# Substitutions in a minibinder against a Eubacterium Cof hydrolase

The target is a Eubacterium hydrolase of the Cof subfamily, within subfamily IIB of the haloacid dehalogenase (HAD) superfamily.

Target sequence: MGEIKLVALDMDGTTLNSDISLAGQTRQAIQAVMDYGIKIVPCTGRVMDEVPRDILDIPGICHAITSNGAQVTDLKNQKVLYSNTFKREELQEVVEILDHYDLMIEAYIDGGIWTEARCLERIWDYNVKEEYWSMFFKTRHAAPSRDTFIDRILCSPVEKFNIFFRHQKERARLAEQLRQKTEMTVICAAENNLEINNPTANKGDGLKHLCGRLNISGDEVMAIGDSNNDIEMLKYAGLAVAMGNGGERVKQVSDYVTTTNDDGGVALALDRFILKRPS

Starting binder sequence: MSDDDEDSEYGISYAEWLELRELMAKAERGELDPEELERFLYRLAREMYRRNPNLPPMARKYFLIYIKDSFGEEIAERFSRLLDEFQREFGGRR

The two are predicted to dock like this:
């Protein structure tokens, strides 16, 4: 195994506590790793605008992988280094299928999230939990009509879709239709949503492209994650670490299982493999 | 008919939505004129019930949550009283 030059960190369920906070010990371990000259790269399913400032503002964080690898950004120069967004034909396929359902459709575009104003105004009809209503209202870009929204989608570099359902029972059927009729990657990340990703977009793909630009090989990479969307990233890395709260499949592809996100698992892994390693 | 006439039976026009977002941005920058906010909230409360005398309680709740989170509890309480006033003026009609 080569000397570690880069650590890729999943955010939710990994670097962030269950209350979405960044624990002080985790922040301190991240800073200490970067003081050794090792890069720390957030690697998340979140769109850029939803990545916590507590993470992005840590001195020395220069890159981020967002939207499950669909966008790789140089934060210092505010430059997109790599994107893997939907082709127009793929967007047309997705929209045609979605049009048969009463959905709140969210399109990830240029680091932000677009939806229909009509859906946002009656968000309770789409089973979005009340604790998220103010955040949705504050952060979503709202198209004034369905026609305007569809035009925005078809003419934009869409990174990812997120779907909320008027009728929750329809989720399984829509997921099956998308898998049967398209090549899209379909993920049920929470109990009330459905995500649609470009089939070649994943955290491993994004990480590989970033590492190529930085002249870092996969065997010089440590990755830490907790869920199925981390598996490609974990397989790419020379040192793969699963969180204690992670699923069995995630643990099976990993070299080490650390403690949970709420028990300082990232800090423990960084301490074990980088900061306290015998010379 | 215009796309703006798709202002939902649940509340506000797209133009009002944009104005509310701009007022929130001004508040975050410390640039919000309290009289501007008061005039807008008065107009908004009146138009919500004028357009839909049977405004769903959940739409009311949603906007109160947003107003409280954006402008604080005192502003939200004043907005709630305005909504009560205009509900009585328009919402009892059948």
């Amino acid at each position: 195994m080569g000397e570690i030059k880069l650590v890729a960190l999943d955010m939710d369920g990994t670097t962030l506590n269950s209350d979405i906070s960044l624990a002080g010990q985790t922040r301190q371990a991240i800073q200490a790793v970067m003081d050794y000259g090792i890069k720390i790269v957030p690697c998340t399913g979140r769109v850029m605008d939803e990545v916590p400032r507590d993470i992005l503002d840590i001195p020395g964080i220069c890159h981020a992988i967002t939207s499950n690898g669909a966008q790789v950004t140089d934060l210092k120069n505010q430059k997109v280094l790599y994107s893997n967004t939907f082709k127009r034909e793929e967007l047309q396929e997705v929209v045609e299928i979605l049009d048969h359902y009463d959905l709140m459709i969210e399109a990830y575009i240029d680091g932000g999230i677009w939806t229909e104003a009509r859906c946002l105004e009656r968000i309770w009809d789409y089973n979005v939990k009340e604790e998220y209503w103010s955040m949705f209202f504050k952060t979503r870009h709202a198209a004034p009509s369905r026609d305007t929204f569809i035009d925005r989608i078809l003419c934009s570099p869409v990174e990812k879709f997120n779907i909320f359902f008027r009728h929750q029972k329809e989720r399984a059927r829509l997921a099956e239709q998308l898998r049967q009729k398209t090549e899209m990657t379909v993920i049920c990340a929470a109990e009330n949503n459905l995500e649609i990703n470009n089939p070649t977009a994943n955290k491993g793909d994004g990480l590989k492209h970033l590492c190529g630009r930085l002249n870092i090989s996969g065997d010089e990479v440590m990755a830490i994650g907790d869920s199925n969307n981390d598996i490609e990233m974990l397989k790419y890395a020379g040192l793969a670490v699963a969180m204690g709260n992670g699923g069995e499949r995630v643990k099976q592809v990993s070299d080490y299982v650390t403690t949970t996100n709420d028990d300082g698992g990232v800090a423990l892994a960084l301490d074990r493999f980088i900061l306290k390693r015998p010379s | 008919m215009s796309d703006d006439d798709e202002d939902s039976e649940y509340g506000i026009s797209y133009a009002e939505w944009l104005e509310l977002r701009e007022l929130m941005a001004k508040a975050e920058r410390g640039e919000l004129d309290p009289e501007e906010l008061e005039r807008f909230l008065y107009r908004l409360a009146r138009e919500m019930y004028r357009r839909n005398p049977n405004l769903p309680p959940m739409a009311r709740k949603y906007f109160l949550i947003y107003i409280k989170d954006s402008f604080g509890e005192e502003i939200a309480e004043r907005f709630s009283r305005l909504l009560d006033e205009f509900q009585r003026e328009f919402g009892g009609r059948r």

All structures here are computational models, and every effect on binding is predicted from them rather than measured.

## Helix 4 and the target's W124, E130 and W133

The first mutant, Y62→K in helix 4 of the binder, is a far better predicted binder than the start. The tyrosine hydrogen-bonds to the backbone of target L120 and lies against E121, I123, W124, W133 and F137. Lysine bonds to the E121 backbone instead and keeps contact with both tryptophans.

Elsewhere, binder R21 and M24 reach target F137 and binder E28 pairs with target K138, while binder Y14, F63 and Y66 give up some contact. The gain may come from this wider rearrangement more than from the lysine itself. This mutant becomes the running best.

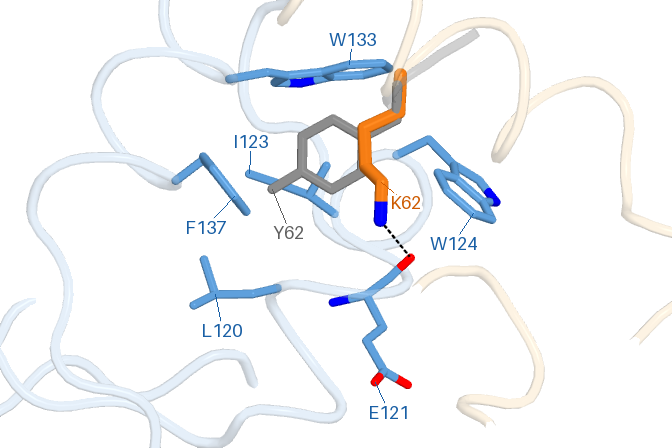
Y62→K, with the old side chain in gray, the new one in orange, and target L120, E121, I123, W124, W133 and F137 in blue. Each close-up shows one of several predicted models, with close polar atoms joined by dashes; a bond that most other predictions lack is treated as absent in the text.

With K61→H, next door on the binder, the modelled interface deteriorates sharply. K61 forms a salt bridge with target E130, which a shorter, mostly neutral histidine would probably not sustain. The mutant cannot be placed reliably on the target, so this remains an inference. K61 stays.

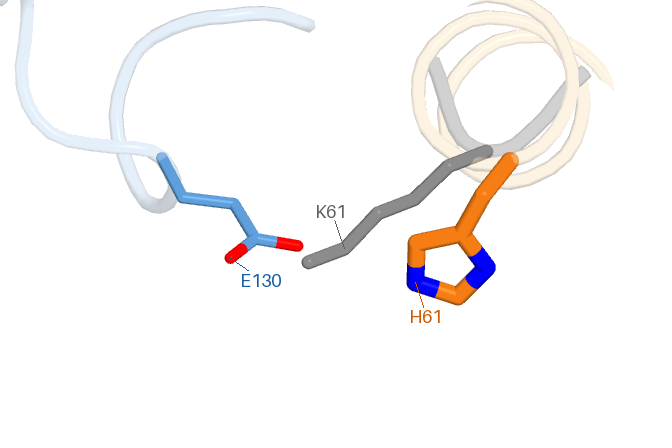
K61→H beside target E130.

A59→S, also in helix 4, greatly reduces predicted binding and is set aside. The alanine methyl rests on target W124, where a hydroxyl might be buried without a partner. The serine mutant's placement is too uncertain to confirm that.

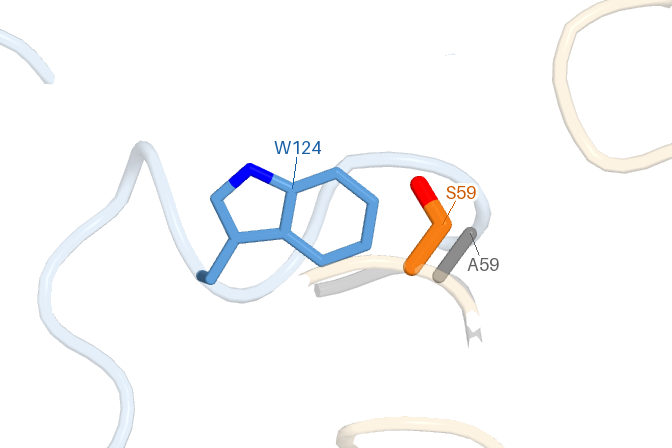
A59→S laid onto the earlier design's pose, next to target W124.

Further along the helix, Y66→L is predicted to stabilize the complex. The tyrosine contacts target W133, S134 and F137; leucine keeps S134 and F137, and binder Y14 gains contact with target A117. A compact aliphatic side chain may fit more easily beside the F137 ring. L66 joins K62 in the running best.

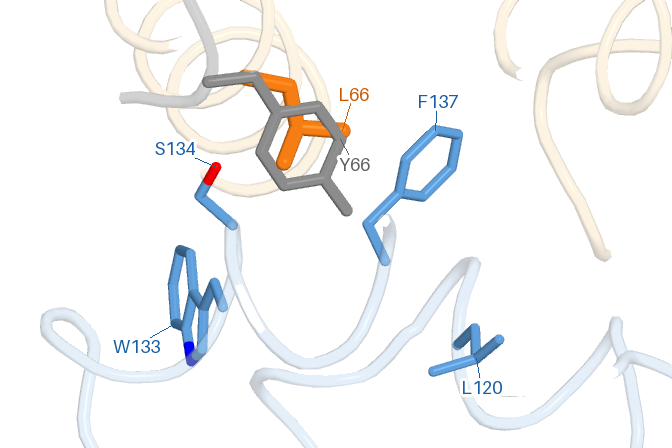
Y66→L among target L120, W133, S134 and F137.

## The target's surface from S134 to P144

The helix 2 mutant Y14→L/M24→L is a much poorer predicted binder, and neither substitution is kept. Binder Y14 touches target A117 and P144 and hydrogen-bonds to the A142 backbone, whereas leucine retains only P144. Binder residue 24 meets target F137 either way. Binder K62 also loses a salt bridge to target E121, while binder K61 settles against target E130. The missing tyrosine is the likelier cause, although neither substitution is tested alone.

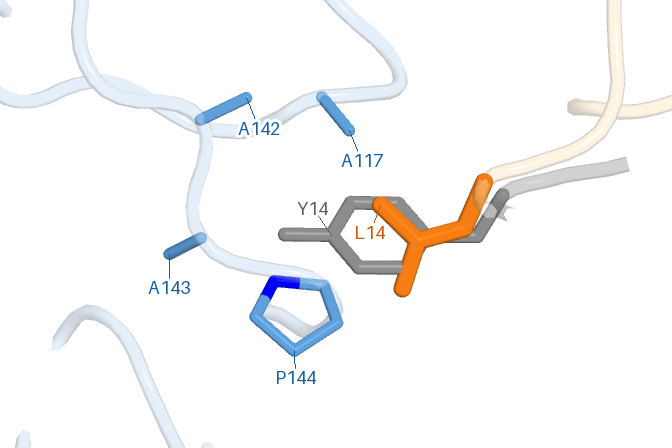
Y14→L with target A117, A142, A143 and P144.

D69→S in the binder's helix 4 is predicted to destabilize the complex markedly. Aspartate sits against target S134, hydrogen-bonds to it and forms a salt bridge with target K138. Serine preserves only the hydrogen bond, and added contact between binder K61 and target E130 does not compensate. Lost charge and lost packing may both contribute, and D69 stays.

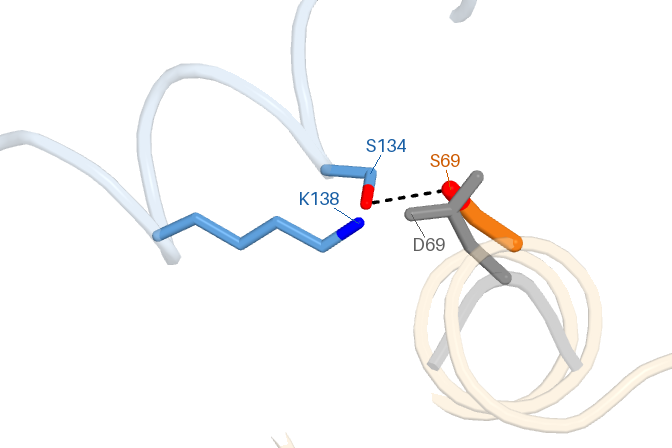
D69→S near target S134 and K138.

For Y10→W/R21→D, predicted binding is heavily reduced, so the running best stands. Binder Y10 leans on target E121 from a loop, while R21 in helix 2 lies along target F137 and hydrogen-bonds to the F137 and R140 backbone. The mutant gives no trustworthy binding geometry. Aspartate cannot donate hydrogen bonds to backbone carbonyls as arginine can, but the bulky tryptophan could also be responsible.

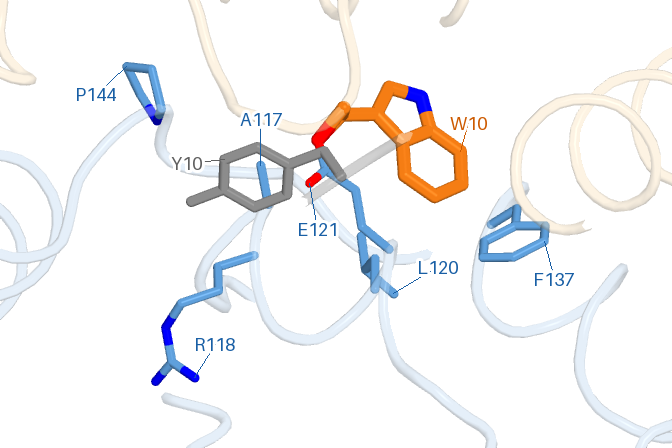
Y10→W with target A117, R118, L120, E121, F137 and P144.

## Around binder positions 62 and 21

With K62→Y, which restores the binder's starting residue, the modelled interface improves. Tyrosine exchanges the lysine's hydrogen bond and salt bridge at target E121 for a bond to the L120 backbone, and nestles among E121, I123, W124 and W133. Binder D7 gains a salt bridge to target R118, and binder R21 now touches target K138.

The opposite substitution was favored earlier, when binder position 66 held tyrosine, so the preference at 62 may depend on that neighbor. The running best now differs from the start only by Y66→L.

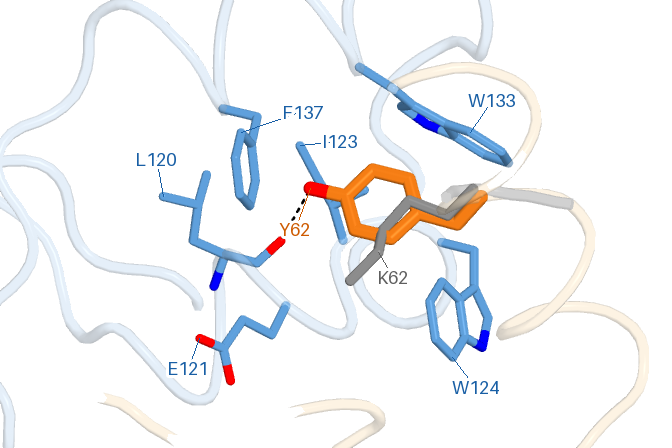
K62→Y among target L120, E121, I123, W124, W133 and F137.

R21→Q/E28→D in helix 2 leaves predicted binding essentially unchanged and is not carried forward. Glutamine keeps the backbone hydrogen bonds to target F137 and R140 but lets go of K138, while binder D28 still pairs with that lysine. Binder D7 and D69 lose their salt bridges, perhaps offset by binder S8 bonding to target E121 and binder Y14 resting on target A142. The D69 salt bridge thus seems dispensable in this setting.

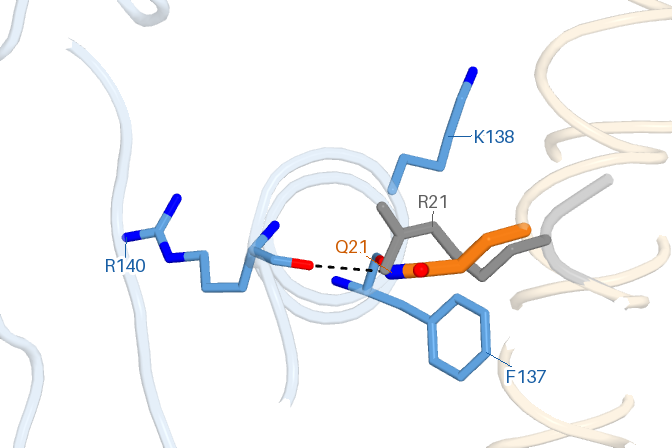
R21→Q beside target F137, K138 and R140.

Y62→H yields a poorer predicted binder, and the tyrosine stays. Histidine touches the same target residues, E121, I123, W124 and W133, but its hydrogen bond goes to the backbone of E121 rather than L120. Its smaller, more polar ring probably fills this largely hydrophobic site less well.

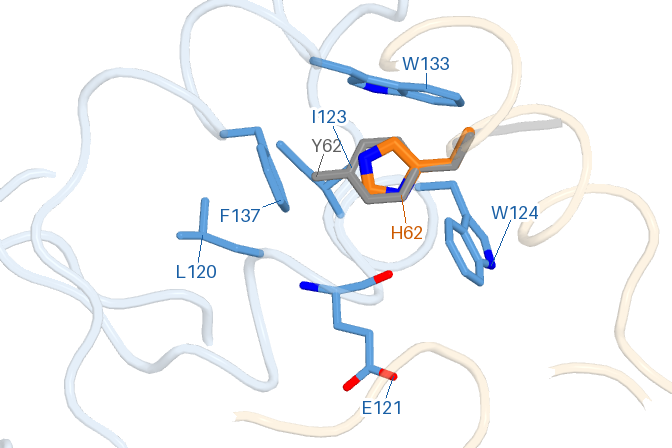
Y62→H with target L120, E121, I123, W124, W133 and F137.

When the binder carries E9→W/R21→F, the modelled interface deteriorates severely, and both are dropped. Loop residue E9 has no lasting contact, whereas tryptophan reaches target A117, R118 and E121. Phenylalanine touches only target K138 and forfeits the arginine's backbone hydrogen bonds to F137, K138 and R140. That loss plausibly outweighs the new surface, though the tryptophan may carry its own cost.

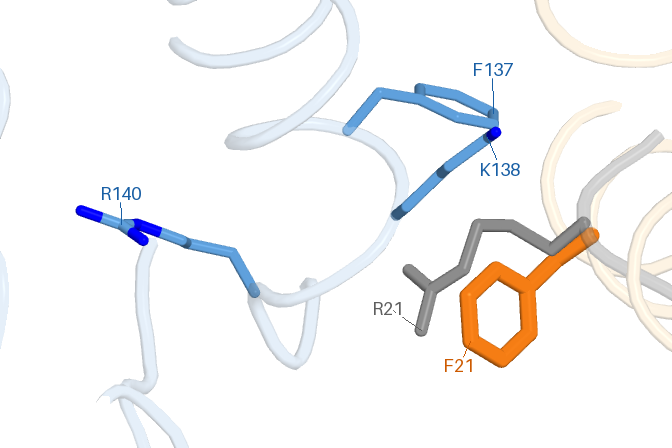
R21→F beside target F137, K138 and R140.

Under R21→K, predicted binding is about the same, and the running best keeps arginine. Lysine makes the same backbone hydrogen bonds and still lies along target F137, losing only the packing against K138. This suggests that the site needs a hydrogen-bond donor with enough reach, not specifically arginine.

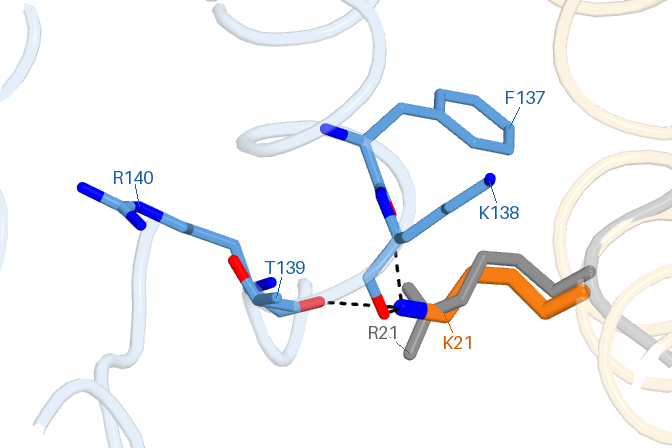
R21→K with target F137, K138, T139 and R140.

E28→D on its own has no appreciable effect on predicted binding and is not retained. The shorter acid loses its salt bridge to target K138, and binder D7 parts from target R118. Neither pairing appears to contribute much, as is common for salt bridges exposed to water.

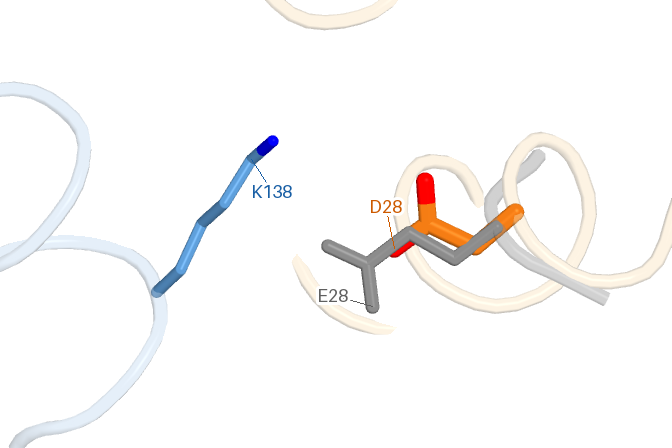
E28→D near target K138.

Y62→T is predicted to destabilize the complex strongly, leaving the running best as it is. Threonine still meets target W124 and W133 but loses E121, I123 and the hydrogen bond to L120; the salt bridge from binder D7 also goes. A short, branched side chain probably cannot span this site, where tyrosine, lysine and histidine all reach the target backbone.

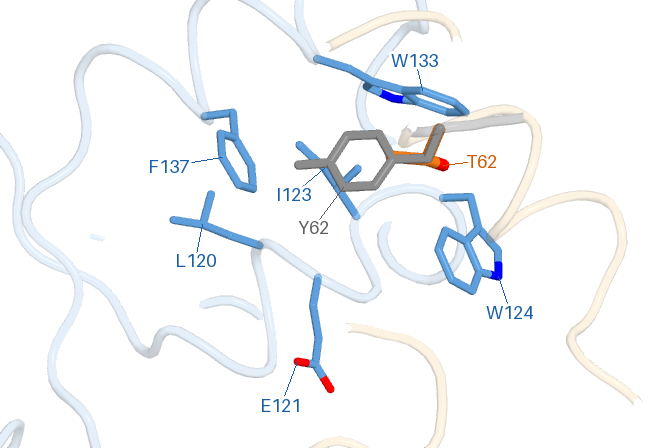
Y62→T among target L120, E121, I123, W124, W133 and F137.

## Contacts at the target's F137 and W133

With W17→L/R21→Q in helix 2, predicted binding is improved, and both substitutions enter the running best. Binder W17 contacts target L120, F137 and A142; leucine keeps F137 and picks up A117, while binder Y14 closes onto target A142. Glutamine holds the backbone of target F137 and R140 but releases K138. Binder D7 loses target R118, and binder M58 loses target W133.

Because Q21 appeared earlier in a neutral pair, the leucine may be the source of the gain, perhaps by letting the helix seat more comfortably. No mutant isolates it, however.

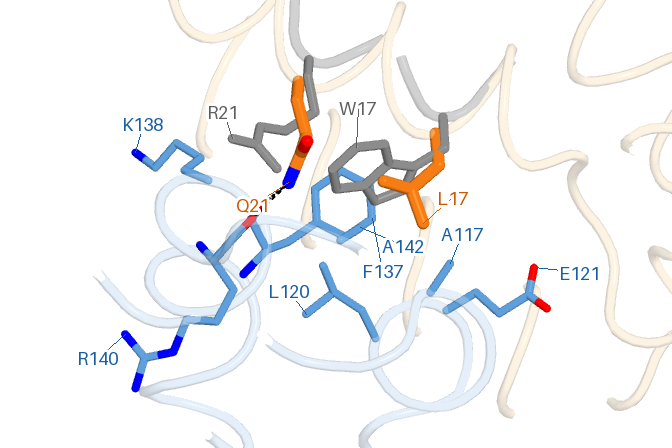
W17→L/R21→Q with target A117, L120, E121, F137, K138, R140 and A142.

I65→A in helix 4 leaves predicted binding roughly unchanged, so isoleucine remains. Alanine keeps contact with target W133 but loses E130. Binder M58, K61 and L66 all gain contact with W133, which may make up for the missing bulk.

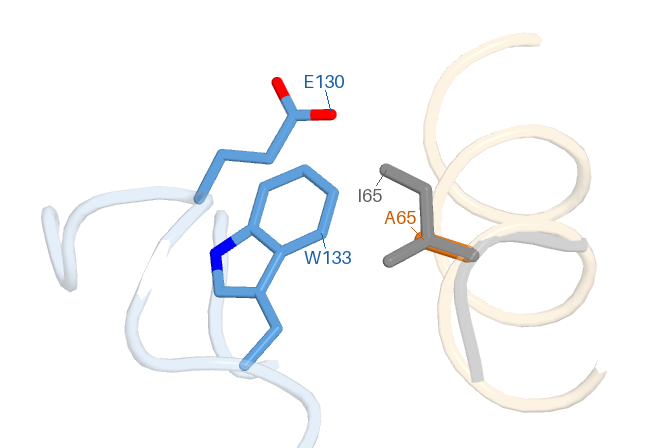
I65→A beside target E130 and W133.

## The interface as a whole

The best design overall carries W17→L/R21→Q/Y66→L and is a far better predicted binder than the start.

Final binder sequence: MSDDDEDSEYGISYAELLELQELMAKAERGELDPEELERFLYRLAREMYRRNPNLPPMARKYFLILIKDSFGEEIAERFSRLLDEFQREFGGRR

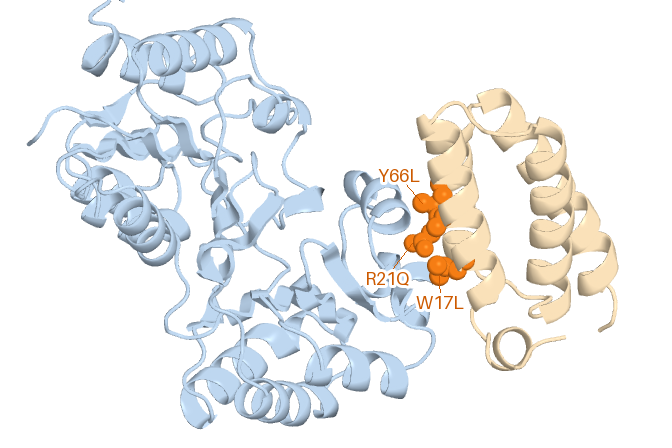
The final complex, with the target in pale blue, the binder in pale orange and the side chains that differ from the start as orange spheres.

The predictions favor a binder that covers the target's W124, W133 and F137 and hydrogen-bonds to the nearby backbone. On helix 4, that means alanine at 59 against target W124, leucine at 66 against target F137, and a side chain at 62 long enough to cross the tryptophans and reach the backbone. Tyrosine does best there alongside L66, whereas lysine is preferred alongside Y66. Binder K61 and D69, facing target E130 and S134/K138 respectively, are worth keeping.

On helix 2, the models favor tyrosine at 14 and a long hydrogen-bond donor at 21, where arginine, lysine and glutamine all serve; the best combination pairs Q21 with L17. Binder positions 28 and 65 tolerate shorter side chains.

The predictions argue against serine at 59 or 69, histidine at 61 or 62, and threonine at 62. Leucine at 14 and aspartate or phenylalanine at 21 also look unfavorable, though that evidence comes only from paired substitutions.